The starting design was a 63-residue, three-helix minibinder set against large ribosomal subunit protein bL17 from Baumannia cicadellinicola subsp. Homalodisca coagulata.

Starting design: DDEDDLLDELIELMAEYYKNDGKASPEMIEELEALIEEAAFDGNDEIVELAKEFKEYIEENAQ

Target: MRHRKCGRKLNRNSSHLHAMLRNMAASLIINEVIKTTLPKAKELPRVVEPLITLAKHDNIANRRLVFAKIRSNEIVSKLFRELGPRFLNRTGGYTRILKCGFRAGDNAPMAYIEFVDRISANNSKDIN

A model of the two together, with the target as the first chain:
Amino acid sequence: MRHRKCGRKLNRNSSHLHAMLRNMAASLIINEVIKTTLPKAKELPRVVEPLITLAKHDNIANRRLVFAKIRSNEIVSKLFRELGPRFLNRTGGYTRILKCGFRAGDNAPMAYIEFVDRISANNSKDIN
Amino acid sequence: DDEDDLLDELIELMAEYYKNDGKASPEMIEELEALIEEAAFDGNDEIVELAKEFKEYIEENAQ
Repeated sequence: MRHRKCGRKLNRNSSHLHAMLRNMAASLIINEVIKTTLPKAKELPRVVEPLITLAKHDNIANRRLVFAKIRSNEIVSKLFRELGPRFLNRTGGYTRILKCGFRAGDNAPMAYIEFVDRISANNSKDIN
Repeated sequence: DDEDDLLDELIELMAEYYKNDGKASPEMIEELEALIEEAAFDGNDEIVELAKEFKEYIEENAQ
């Protein structure tokens, strides 16, 4: 939430951070699971989940807004045609984070981040 | 740089609108109007257009 001129922009993200999170969001949308550091896995839902919420409501304004962020017709199409309908009955929490140890060398904490209903495709094979 | 921040704020605002069952609180409308003014001051015509489309969308669905 933006404060009414009181704080202005107290904590600006660098353009490098914005580009990295945008690219990671694109990768998550395409692959539905990615591996990254734990801090970045915790930041990524703040970017991706609003996009999924918008994608549940397919209209021109939302398409333009998502395109302005992602700049890829392929990713926008997947969001609106596939991910939006998939999460239609969920009000949030579209992603989950699975801690997966530490990276060799610098010992960075690592995690997978994935969409919660990613497993649904496999479950269709198991229907009795 | 500042354009990415305003875009992110607009995206979060629209997502909040939809999470509120398509209801725009007075505070939300005030934030949207402030965002339009800030984007216009910065000369960011794309964000101004996007935010005005959202405002129009809200007004249509309030009826």

Every structure and binding outcome described here came from computation, not from experiment.

The binder's first helix supplied most of the interface. Its Leu7, Leu10, Ile11, Met14 and Ala15 covered a largely nonpolar patch formed by target Pro50, Leu51, Thr53, Leu65, Ala68 and Lys69, while its Tyr18 lay against target Leu54, His57 and Asn62. From the third helix, Leu50 rested on target Arg64 and Leu65. Around this core, acidic binder side chains paired with the target's arginines and Lys69. Each mutant was made from, and compared with, the best design so far, called the parent.

The Asp4Glu/Glu38Asp mutant came out level with the parent in the prediction and was set aside. The longer Glu4 stayed on target His18 but switched its salt bridge from Arg22 to Lys69. In the second helix, the shorter Asp38 gave up the bridge to target Arg2.

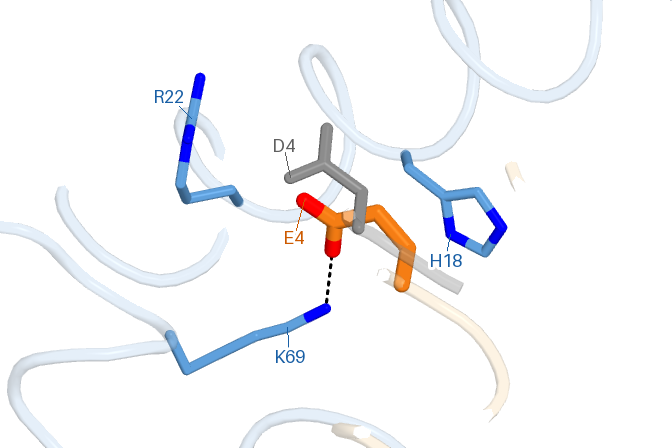
Asp4Glu, with the old side chain in gray, the new one in orange, and target His18, Arg22 and Lys69 in blue. Throughout, dashed lines are the polar contacts of just the one model drawn; a bond that most other predictions lack is treated as absent in the text.

Tyr57Gln came out ahead in the prediction and became the parent. This third-helix tyrosine had only grazed target Asn59, and glutamine found no lasting partner, so the benefit was probably indirect. Binder Lys19 now met target Thr53, and binder Phe54 settled on target Ala61 and Leu65, although binder Tyr18 lost its hydrogen bond to Asn59.

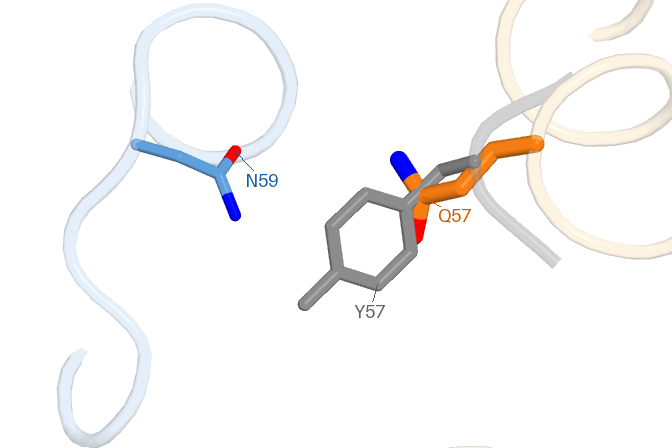
Tyr57Gln beside target Asn59.

With Tyr18Gln, the design fell behind in the prediction. Glutamine kept the contacts with target Leu54 and His57 and the hydrogen bond to Asn62, and added one to the Thr53 backbone, but it no longer packed against Asn62. The broad aromatic ring was apparently worth more than an extra polar link.

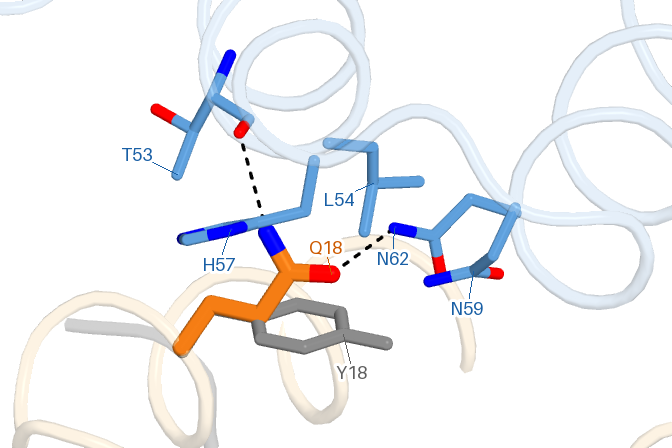
Tyr18Gln among target Thr53, Leu54, His57, Asn59 and Asn62.

Glu9Asp/Ala15Arg also came out behind in the prediction. Binder residue 9 moved its salt bridge from target Arg2 to Arg4. Arg15 lay on target Pro50 and Thr53 as alanine had, but binder Ile11 lost contact with Pro50. A bulky, charged side chain may have crowded the core, though neither change was tested alone.

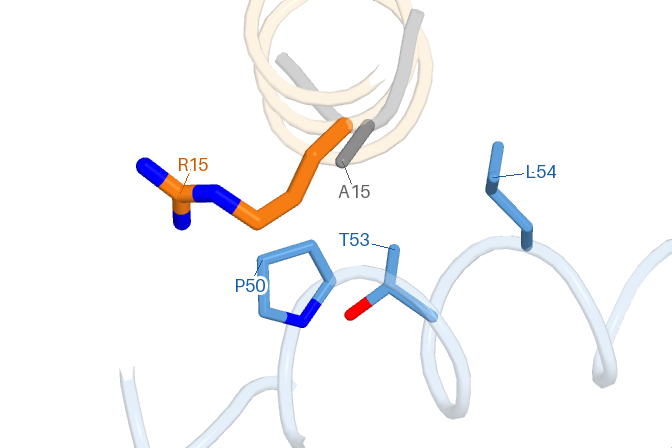
Ala15Arg with target Pro50, Thr53 and Leu54.

Asp1Gln/Leu6Lys left the prediction about where it was, and the parent stayed. At the binder's tip, Gln1 still touched target Ser15 but lacked aspartate's hydrogen bond, while position 6 had no stable contact with either side chain.

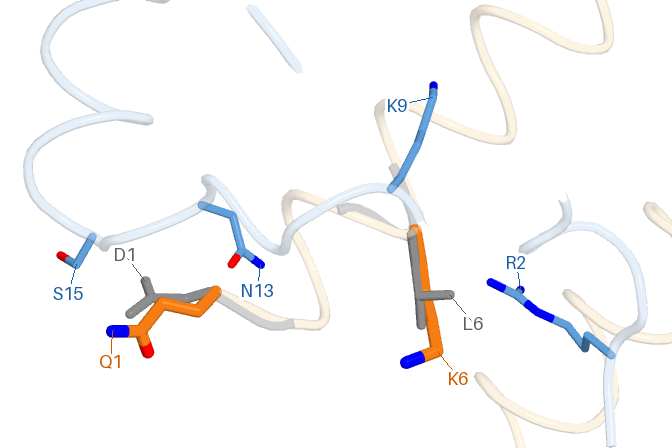
Asp1Gln/Leu6Lys near target Arg2, Lys9, Asn13 and Ser15.

The prediction put Leu7Met/Glu30Gly/Glu46Tyr behind the parent. Met7 retained target Ala68 but lost Lys69, and third-helix residue 46 exchanged a salt bridge with target Arg71 for packing on Ala68. Position 30 lay outside the interface, although glycine could have loosened the second helix. Any of these might have been responsible.

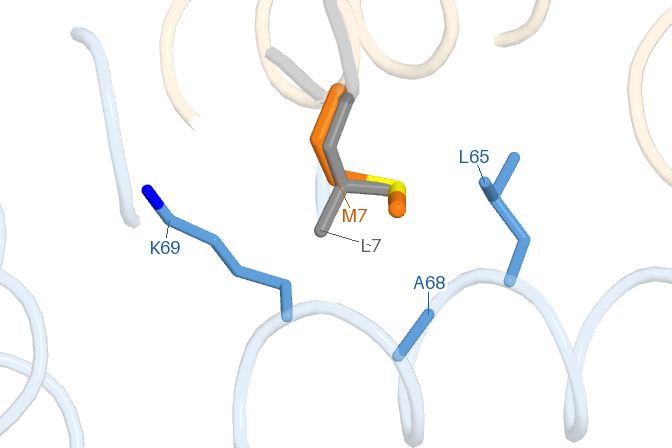
Leu7Met facing target Leu65, Ala68 and Lys69.

Leu7Val/Phe54Ser came out ahead in the prediction, and both changes were carried forward. The smaller valine preserved leucine's contacts with target Ala68 and Lys69. Ser54 merely brushed target Leu65, where phenylalanine had covered Ala61, Asn62 and Leu65, and binder Asp4 and Asp5 lost contacts with target His18. These losses did not explain the improvement.

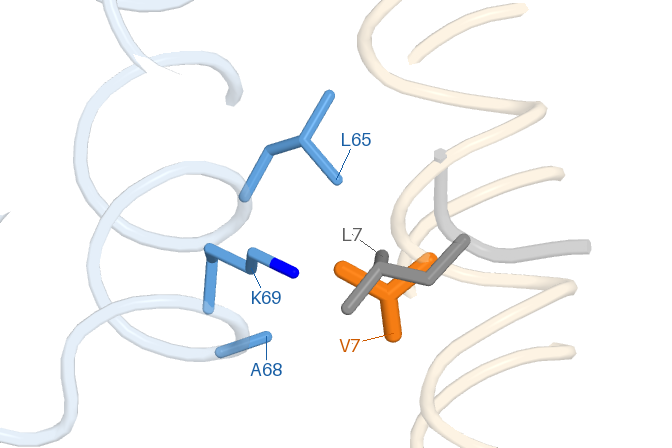
Leu7Val facing target Leu65, Ala68 and Lys69.

Asp1Ala/Glu12Met/Lys19Asn moved ahead in the prediction and became the next parent. Glu12 had scarcely reached target Arg46, whereas Met12 lay against target Leu10, plausibly extending the first helix's hydrophobic face. Ala1 let go of target Ser15, and residue 19 remained marginal beside target Thr53. The binder also shifted, restoring the contact of its Asp4 with target His18 and the bridge from its Glu9 to target Arg2, so no single change could be credited.

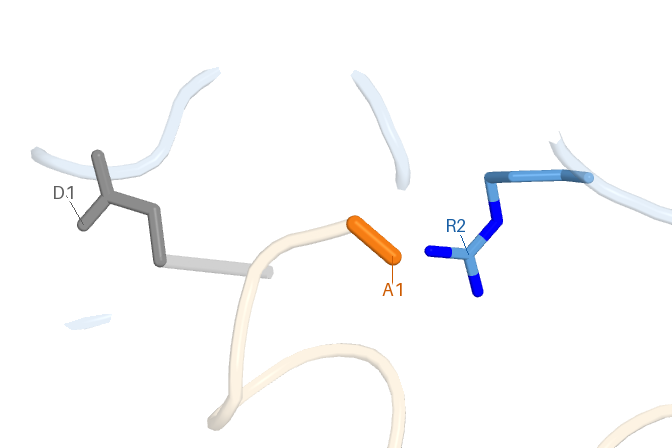
Asp1Ala near target Arg2, with the old binder superimposed on the new pose.

Glu16Tyr/Glu38Asp/Gln57Phe finished behind in the prediction. Asp38 left target Arg2 for a salt bridge with Arg4, along with packing and a hydrogen bond at His3. Binder position 16 stayed clear of the target and position 57 stayed at its fringe, so the contacts offered no clear cause.

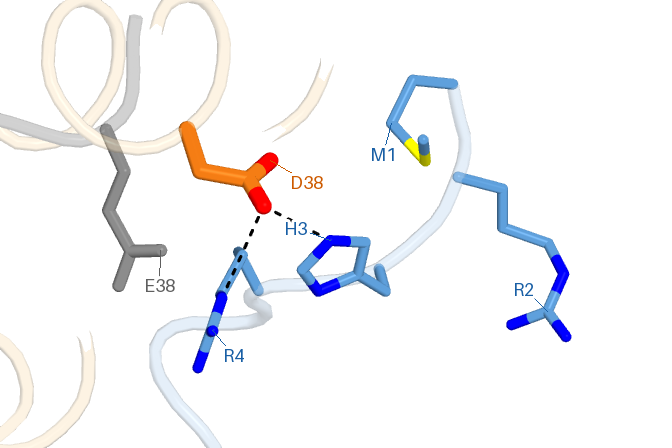
Glu38Asp beside target Met1, Arg2, His3 and Arg4.

On its own, Asp4Glu came out level in the prediction and was not kept. Both acids lay against target His18 and paired with Arg22, suggesting room for either length.

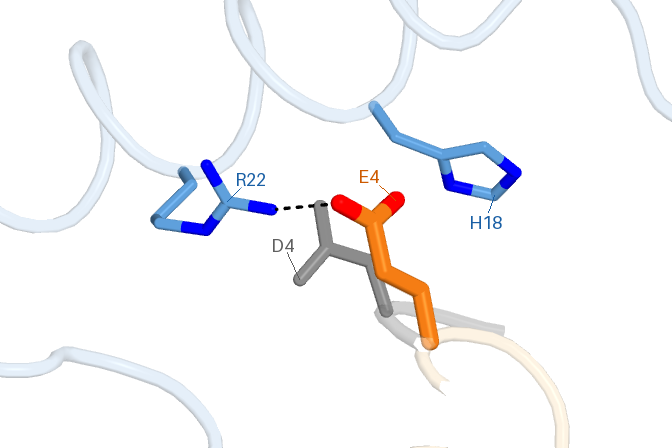
Asp4Glu with target His18 and Arg22.

For Leu6Ile/Glu9Gln/Glu30Asp, the prediction placed the mutant behind. Neutral Gln9 lost the salt bridge to target Arg2 and only skimmed Arg8, and the binder shifted. Its positions 6 and 30 held no steady contacts before or after, but isoleucine and aspartate favor helices less than the residues they replaced, which may have contributed.

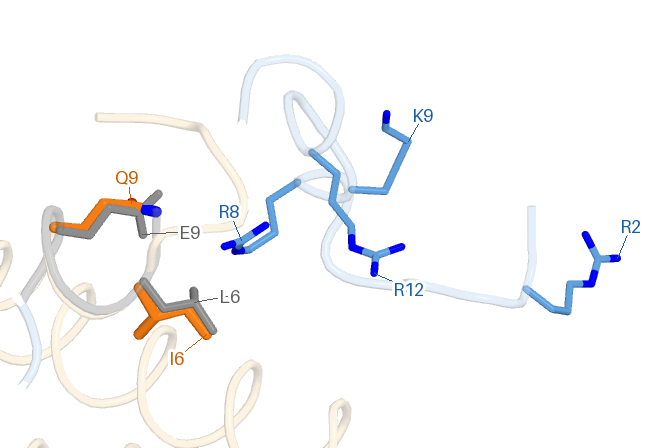
Glu9Gln and Leu6Ile near target Arg2, Arg8, Lys9 and Arg12.

Asp8Tyr/Tyr18Gln/Glu38Asp came out far behind in the prediction. Binder Asp8 had touched target Leu10, hydrogen-bonded to His18 and paired with Lys69; tyrosine instead leaned on His18 and bonded to the Arg46 backbone. Gln18 again traded ring packing for hydrogen bonds, and Asp38 lost hold of the target. As the binder moved, its Met12 reached target Pro50, but its Asp4 left His18 and its Glu9 left Arg2. The setback exceeded that of Tyr18Gln alone in an earlier parent, which suggested, without proving, a role for Asp8.

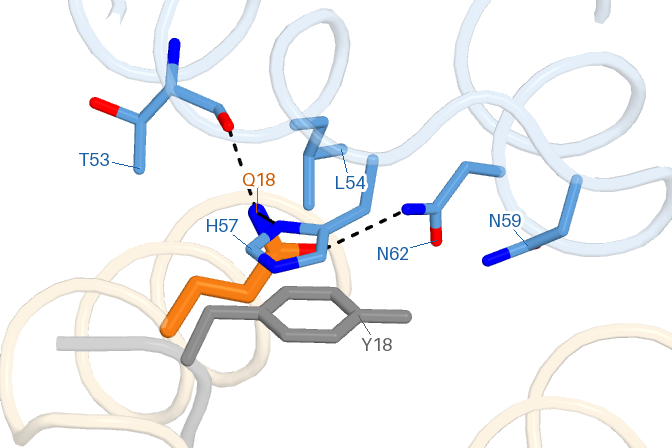
Tyr18Gln in the triple mutant, with target Thr53, Leu54, His57, Asn59 and Asn62.

Asp4Pro/Glu31Val fell behind in the prediction. Proline could not pair with target Arg22 and hardly reached His18, and the repositioned binder lost the bridge from its Glu9 to target Arg2. Binder position 31 had no stable contact either way, making proline the likelier cause.

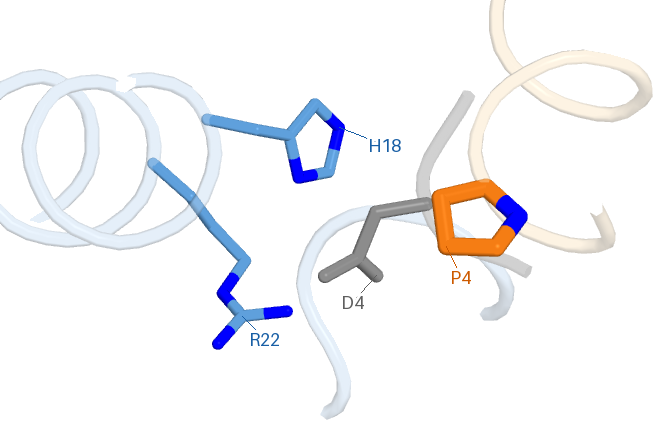
Asp4Pro with target His18 and Arg22.

The charge reversal Glu38Arg came out about even in the prediction, leaving the parent in place. The binder shifted, and its residues 38 and 9 both lost their bridges to target Arg2. Those pairs therefore seemed dispensable, and their loss alone was a poor explanation for earlier setbacks.

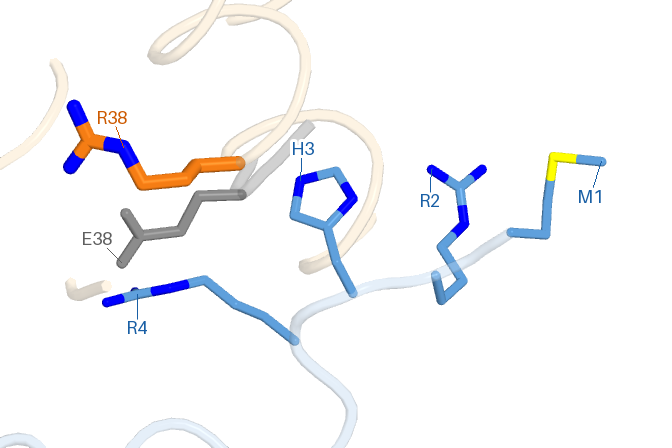
Glu38Arg beside target Met1, Arg2, His3 and Arg4.

Asp2Glu/Leu10Ala/Glu46Gln came out behind in the prediction. Glu2 gained a salt bridge to target Arg8, but Gln46 lost the one to Arg71, and binder Ala10 offered target Leu65 less surface than leucine had. Either loss could have outweighed a new pair at the chain's end.

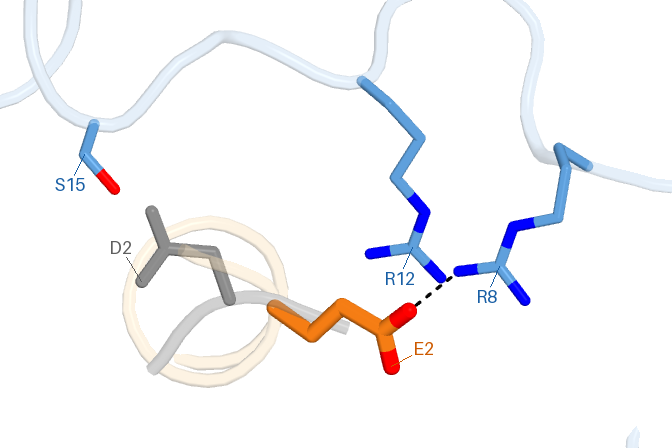
Asp2Glu near target Arg8, Arg12 and Ser15.

Ile58Val, too, landed behind in the prediction. Neither side chain at this third-helix position engaged the target, so the contacts gave no explanation; the smaller residue may have supported the binder's own fold less well.

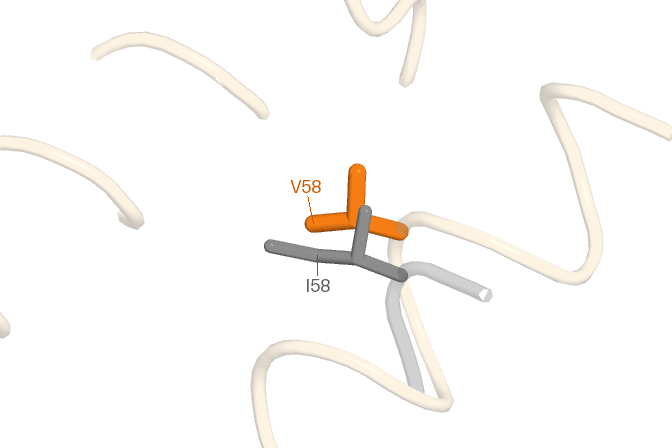
Ile58Val, with no target residue close enough to be drawn.

The best design thus carried Asp1Ala/Leu7Val/Glu12Met/Lys19Asn/Phe54Ser/Tyr57Gln. It came out far ahead of the start in the prediction, with a confidently modelled interface.

Final design: ADEDDLVDELIMLMAEYYNNDGKASPEMIEELEALIEEAAFDGNDEIVELAKESKEQIEENAQ

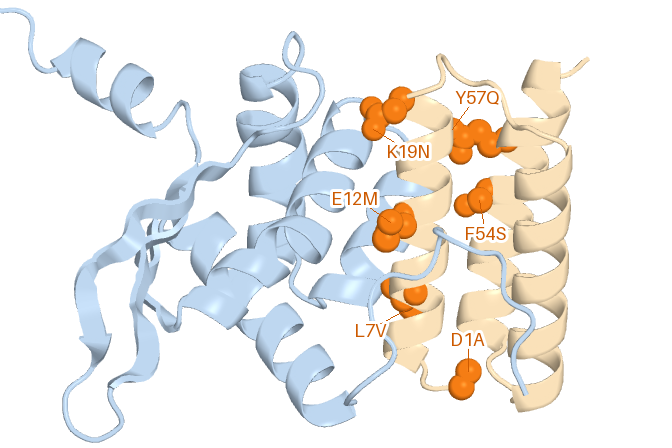
The final complex, with the target in pale blue, the binder in pale orange, and side chains that differ from the start as orange spheres.

Against this target, the predictions favored a nonpolar helical face over target Pro50, Leu51, Leu54, Leu65 and Ala68. On the binder, that meant Ile11 at the center (never varied), compact Val7, Leu10, small Ala15 and aromatic Tyr18, with Met12 reaching target Leu10 and Leu50 supporting from the third helix. Around it they favored acids: either length at binder position 4 for target Arg22, aspartate at 8 for Lys69, and glutamate at 46 for Arg71, whereas pairing with target Arg2 appeared optional. Polar residues at binder positions 54 and 57 accompanied gains.

The clearest changes to avoid were glutamine in place of the ring at binder position 18 and valine in place of Ile58. Mutants with several changes also argued, less directly, against proline at 4, tyrosine at 8, alanine at 10, arginine at 15 and removal of the charge at 46.